# Substitutions in a minibinder against a Leptospira protein

The target is the glycosyltransferase subfamily 4-like N-terminal domain-containing protein of *Leptospira interrogans*.

Target sequence: MKEIHQFSAGFNPGDAISNQMLEIRNHLKNFEYKGDIFSENIGASKLTFVKKYKTYNKSSKDILFYHHSIHSNVLDFLRSFRSPRVLIYHNVTPHHFFESYDLKMSYLLKKGREELKKMNEKFDFVFAVSKFNQMELEELGFQNVEILPITYQLSERFPKIEKSKSKIKKLFL

Starting binder: MSAADRLLRRYRRLQRRYRRQLRRNPDRPTADLALAVGLLDLYVVIRRAASDDDDDPDDIDPDQEEVLEEALDEIERLMDRGR

Folding the sequences together gives this model.
Amino acid sequence: MKEIHQFSAGFNPGDAISNQMLEIRNHLKNFEYKGDIFSENIGASKLTFVKKYKTYNKSSKDILFYHHSIHSNVLDFLRSFRSPRVLIYHNVTPHHFFESYDLKMSYLLKKGREELKKMNEKFDFVFAVSKFNQMELEELGFQNVEILPITYQLSERFPKIEKSKSKIKKLFL
Amino acid sequence: MSAADRLLRRYRRLQRRYRRQLRRNPDRPTADLALAVGLLDLYVVIRRAASDDDDDPDDIDPDQEEVLEEALDEIERLMDRGR
Repeated sequence: MKEIHQFSAGFNPGDAISNQMLEIRNHLKNFEYKGDIFSENIGASKLTFVKKYKTYNKSSKDILFYHHSIHSNVLDFLRSFRSPRVLIYHNVTPHHFFESYDLKMSYLLKKGREELKKMNEKFDFVFAVSKFNQMELEELGFQNVEILPITYQLSERFPKIEKSKSKIKKLFL
Repeated sequence: MSAADRLLRRYRRLQRRYRRQLRRNPDRPTADLALAVGLLDLYVVIRRAASDDDDDPDDIDPDQEEVLEEALDEIERLMDRGR
């Protein structure tokens, strides 16, 4: 049985990327795919399936999701594996927003933006979290970019989704 | 033609229809529709990533076939309601 593992720069309960990783994991469990979350920087979390990325020890049968929003050492770490890789692009915040407040963050965002140009050839499949982000990737030459919107907040922000008692709602779980 | 082939062909037709709607009017699709299509796209990507070993001949679990068919029905209904 193949496992699906998700990788990111950080995991902090309550942030949008972390919540989307949790929602994707829950959705995939409904199709009996198992997997853990691996990150370079992990905030205060007690989830046993959230681990430091270097602890990933792996089978070539795994499928690896990489969530990109900022530079991290996780990207280069993933290059050592032959497993299929899926990019999920969450936007890179413009680095100049942090130039006066956090130079380290500004540098990591700038580097993350520069890395985006080279990701087209590093991933087998590509998702963006919005139409705007899809268009960004297409301008950089990416092909076949799909959209996967941020899922967990839709039911809380748009109550009409909860009115559907269909199998689509079960796919979220 | 297998049930899996039929479902995947139906999926491709619905995906193309949805993407045309999205390009013509990005604000028209409901949040329910956008999410349903995104999750189905994710499932299909996972199957493609899992099946490059060439010995899984499009074999979809019967339980997954039922869920996929119901998801495709729901997506089609959501798109028709947006007309």

All structures and effects on binding are computed rather than measured, and may be mistaken.

## Ala50Gly

Ala50Gly, in binder helix 2, leaves predicted binding about the same as that of the starting design, which remains the reference. Alanine rests against target Lys2 and forms a backbone hydrogen bond to it, whereas glycine only grazes target Lys2 and Ile63. The methyl group apparently contributes little.

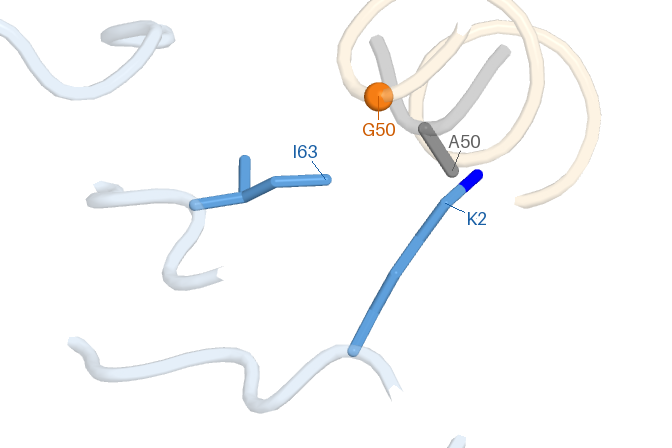
Ala50Gly beside target Lys2 and Ile63, with the old side chain gray, the new one orange and target residues blue. Throughout, dashed lines are the polar contacts of just the one model drawn; the text goes by what most predictions agree on, which may be fewer bonds.

## Ile46Val

The helix 2 variant Ile46Val is expected to be a stronger binder and becomes the reference. Valine is one carbon smaller but meets the same hydrophobic target residues: Ile4, Leu28, Tyr33 and Phe65. Binder Tyr43 gains packing against target Tyr33, and binder Gln64 a hydrogen bond to it, so the smaller side chain may let its neighbors settle closer.

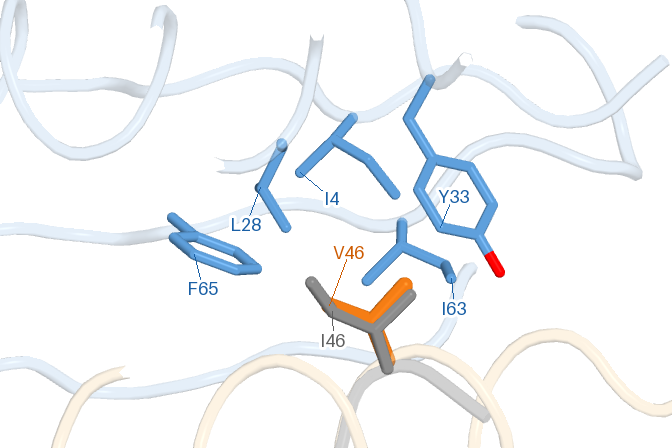
Ile46Val among target Ile4, Leu28, Tyr33, Ile63 and Phe65.

## Ala34Glu

With Ala34Glu, early in helix 2, predicted binding is weaker, and the reference stands. Glutamate lies against target Pro149, which alanine scarcely reaches. Despite other gains, binder Tyr43 leaves target Tyr33, and binder Gln64 loses a hydrogen bond to the backbone of target Phe31. These losses may outweigh the new packing.

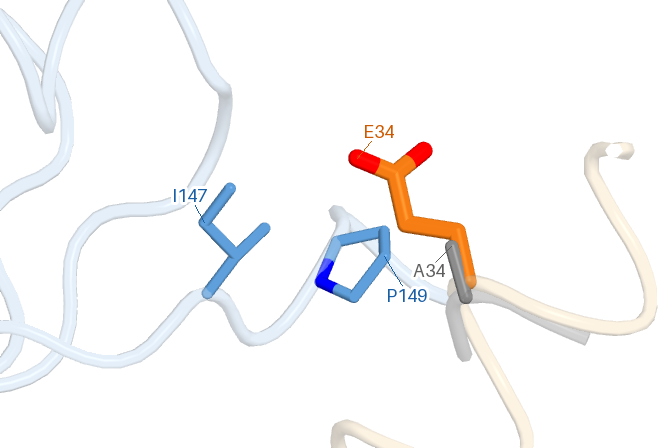
Ala34Glu near target Ile147 and Pro149.

## Ala34Glu, Asp41Ser and Arg47Ile

Combining Ala34Glu, Asp41Ser and Arg47Ile in helix 2 makes predicted binding stronger, and all three enter the reference. The binder shifts, with Glu34 again against target Pro149. Ser41 keeps aspartate's contact with target Phe127 while removing a negative charge beside target Glu146. Ile47 makes a hydrophobic contact with target Phe31, whereas arginine only brushed target Tyr33. Since Ala34Glu alone is unfavorable, the other two plausibly supply the gain, but neither is tested alone.

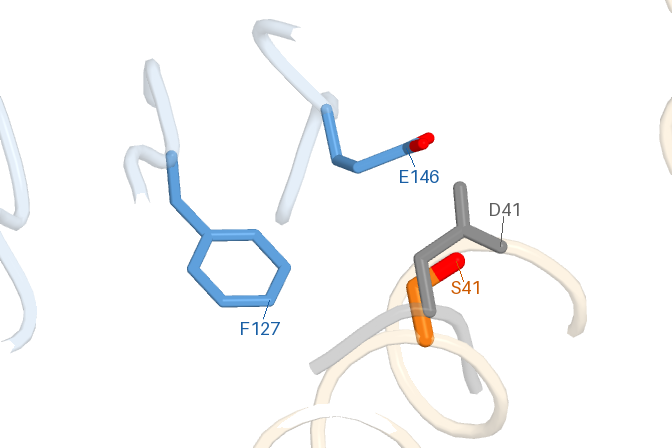
Asp41Ser beside target Phe127 and Glu146.

## Tyr11Arg and Ala50Trp

The variant carrying Tyr11Arg in helix 1 and Ala50Trp in helix 2 is expected to be a much weaker binder and is dropped. Arg11 forms a salt bridge with target Glu146, which tyrosine hardly touched. Trp50 extends beyond target Lys2 to Glu3, Ile4, Tyr33 and Ile63. However, the binder moves, separating its Leu42 from target Leu28 and its Val45 from target Val86. The bulky tryptophan may displace the helix, although the two effects cannot be separated.

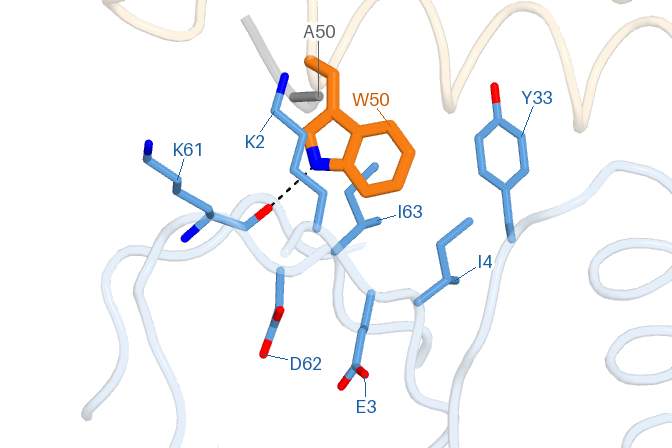
Ala50Trp with target Lys2, Glu3, Ile4, Tyr33, Lys61 and Ile63.

## Gln15Lys and Asp63Lys

Predicted binding is stronger with Gln15Lys in helix 1 and Asp63Lys in helix 3, and both join the reference. Lys15 turns a marginal contact with target Glu146 into a salt bridge. Lys63 lies against target Glu32, where aspartate placed a like charge. As the binder shifts, its Ser41 also gains a hydrogen bond to target Glu146. Both lysines complement acidic residues, which probably explains their joint benefit.

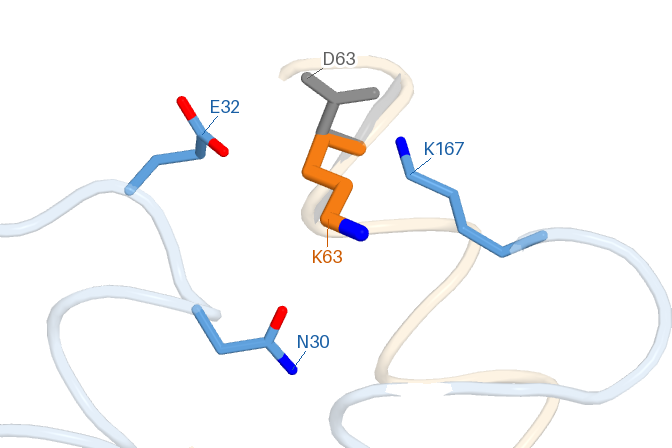
Asp63Lys near target Asn30, Glu32 and Lys167, with the old binder superimposed on the new pose.

## Leu35Glu, Leu42Phe and Lys63Tyr

Together, Leu35Glu and Leu42Phe in helix 2 and Lys63Tyr in helix 3 make predicted binding far weaker, so none is kept. Glu35 loses leucine's packing against target Pro149, and Tyr63 meets target Ile161 instead of Glu32. Phe42 retains leucine's target partners, Leu28, Phe65, Phe127 and Leu148, and adds Ile24. Yet the binder shifts, and its Glu34, Ser41 and Val46 lose packing. Crowding by the ring is one possible cause, and loss of the lysine's charge another.

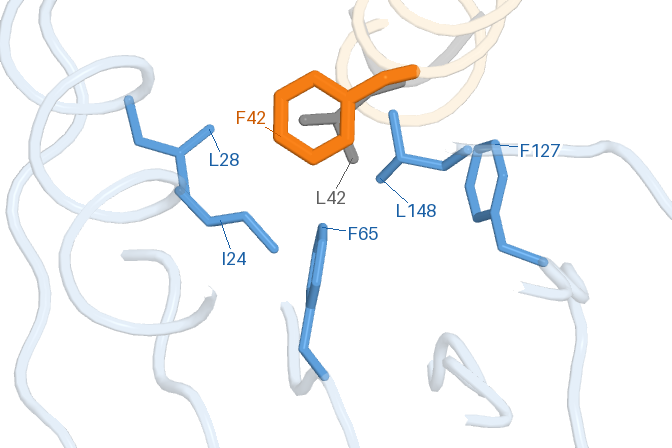
Leu42Phe among target Ile24, Leu28, Phe65, Phe127 and Leu148.

## Leu35Gln

Leu35Gln has little effect on predicted binding and is not adopted. Glutamine only skims target Pro149, Ile150 and Thr151, and binder Ser41 loses its hydrogen bond to target Glu146. Neither that bond nor leucine's contact with target Pro149 appears essential.

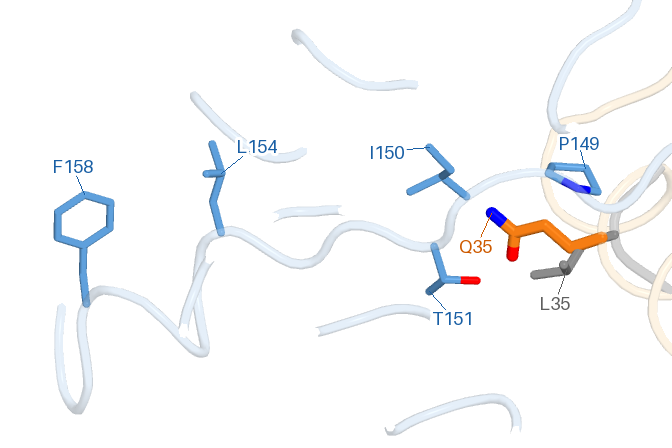
Leu35Gln near target Pro149, Ile150 and Thr151.

## Tyr43Leu

With Tyr43Leu, in the middle of helix 2, the design is expected to be a far weaker binder, so tyrosine stays. Both side chains contact target Phe31, but with leucine the binder repositions: its Glu34 leaves target Pro149 and its Ser41 leaves target Glu146. This single substitution suggests that tyrosine's broad aromatic side chain helps orient the whole helix.

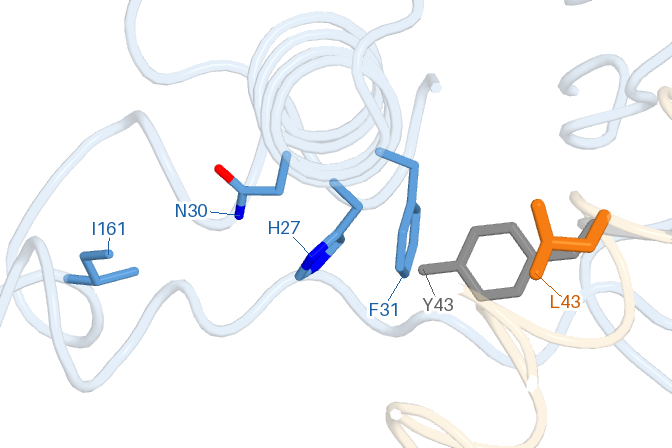
Tyr43Leu with target His27, Asn30, Phe31 and Ile161.

## Arg48Leu

Predicted binding is essentially unchanged by Arg48Leu, late in helix 2, and the reference keeps arginine. Either residue rests on target Phe125, suggesting that a hydrocarbon stretch suffices, with or without a charge. New contacts from binder Glu34 to target Ile147 and binder Leu39 to target Leu148 bring no evident benefit.

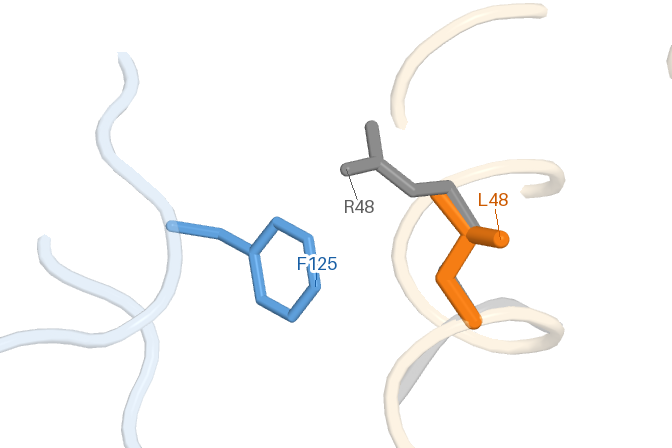
Arg48Leu beside target Phe125.

## Asp32Glu, Leu35Arg and Ser41Ala

The helix 2 variant with Asp32Glu, Leu35Arg and Ser41Ala is expected to bind about as well as the reference, which is retained. Glu32 loses aspartate's salt bridge to target Arg157, and Arg35 has little contact with target Pro149. Ala41 still meets target Phe127 and Glu146 but lacks serine's hydrogen bond. The contacts do not explain why these losses cost so little.

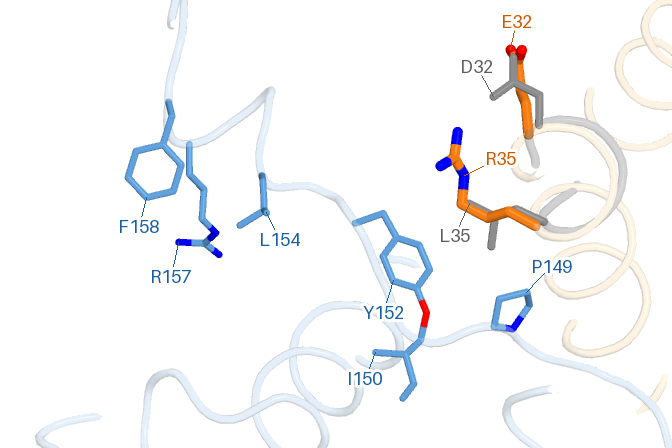
Leu35Arg and Asp32Glu near target Pro149, Leu154 and Arg157.

## Asp32Glu, Glu34Ala and Leu35Val

Asp32Glu, Glu34Ala and Leu35Val together give similar predicted binding and are not carried forward. The salt bridge to target Arg157 disappears again, and Ala34 hardly reaches target Pro149. Val35 keeps contact with that proline and adds target Leu154. This end of helix 2 seems tolerant of change.

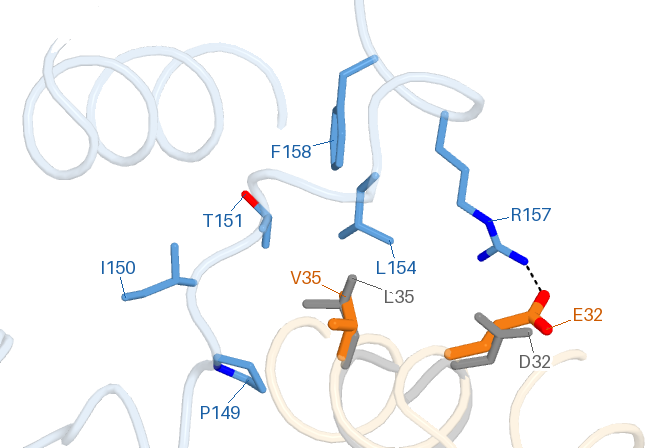
Leu35Val and Asp32Glu near target Pro149, Leu154 and Arg157.

## Asp61Ser

Asp61Ser, in the loop before helix 3, leaves predicted binding about level, and the reference holds. Serine replaces a like-charge approach to target Glu32 with a hydrogen bond. An accompanying shift may cancel the benefit, as binder Leu42 loses packing against target Leu148 and binder Gln64 against target Glu32.

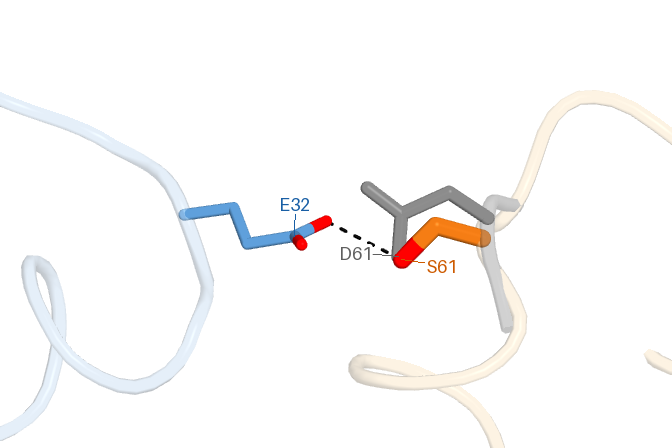
Asp61Ser beside target Glu32.

## Arg48Leu and Asp61Ser

Pairing Arg48Leu with Asp61Ser makes no appreciable difference to predicted binding, and neither is kept. Leu48 takes arginine's place on target Phe125, and Ser61 again hydrogen-bonds to target Glu32. Changes elsewhere may balance: for example, binder Tyr43 gains a hydrogen bond to target His27 while binder Val46 parts from target Phe31.

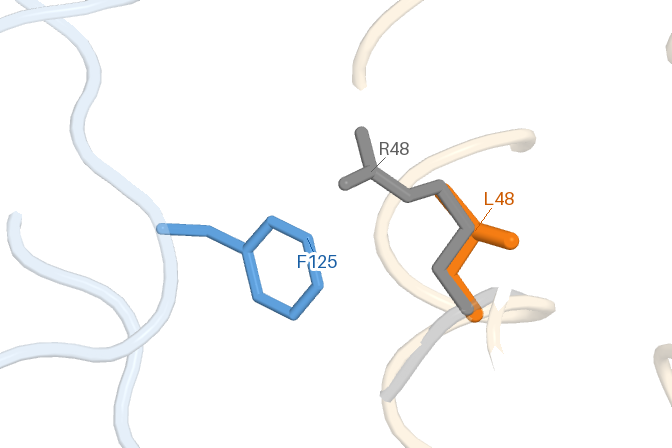
Arg48Leu next to target Phe125.

## Leu42Met, Arg48Tyr and Leu68Lys

Predicted binding is far weaker with Leu42Met and Arg48Tyr in helix 2 and Leu68Lys in helix 3, and the variant is discarded. In the reference, binder Leu42 sits among hydrophobic side chains, Arg48 meets target Phe125, and Leu68 meets target Phe31. The variant cannot be placed reliably on the target, so its contacts are unknown. A flexible methionine or a charged lysine could disturb the leucines' packing, but the cause is unresolved.

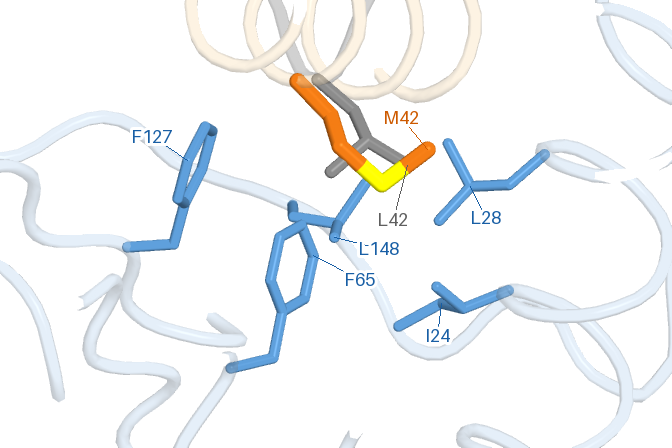
Leu42Met with target Ile24, Leu28, Phe65, Phe127 and Leu148.

## The resulting design

The best design overall is the reference established by Gln15Lys and Asp63Lys, which also carries Ala34Glu, Asp41Ser, Ile46Val and Arg47Ile. It is expected to be a much stronger binder than the starting design, and its interface is predicted with confidence.

Final sequence: MSAADRLLRRYRRLKRRYRRQLRRNPDRPTADLELAVGLLSLYVVVIRAASDDDDDPDDIDPKQEEVLEEALDEIERLMDRGR

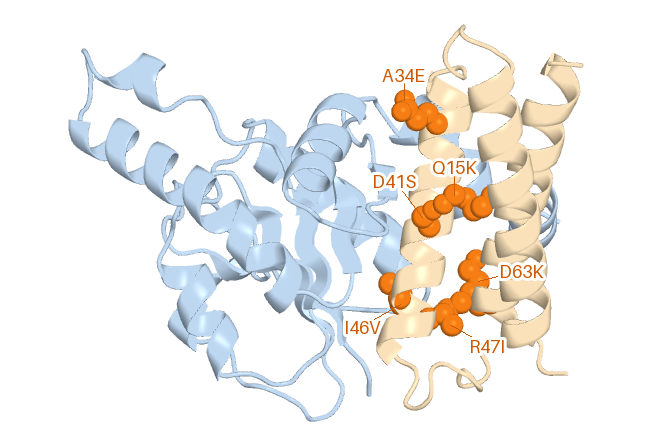
The final complex, with the target pale blue, the binder pale orange and side chains that differ from the start as orange spheres.

## What the predictions favor

The predictions favor a hydrophobic face on binder helix 2. Leu42 lies among target Leu28, Phe65, Phe127 and Leu148, while binder Val45 and Ala49 cover target Phe125. Binder Tyr43, Val46 and Ile47 gather around target Phe31, supported by Val67 and Leu68 of binder helix 3. Single substitutions support valine over isoleucine at position 46 and, strongly, tyrosine over leucine at 43.

Near target Glu146 and Glu32, combined substitutions favor lysines at binder positions 15 and 63 and a small, uncharged residue at 41. Binder positions 32, 35, 48 and 61 accept some variation without predicted gain.

The predictions argue against Tyr43Leu and, less certainly because these changes come only in combinations, against a bulky residue at binder position 50 or replacement of binder Leu42 or Leu68. They favor side chains that keep helix 2 seated over larger ones that add local contacts at the expense of neighboring packing.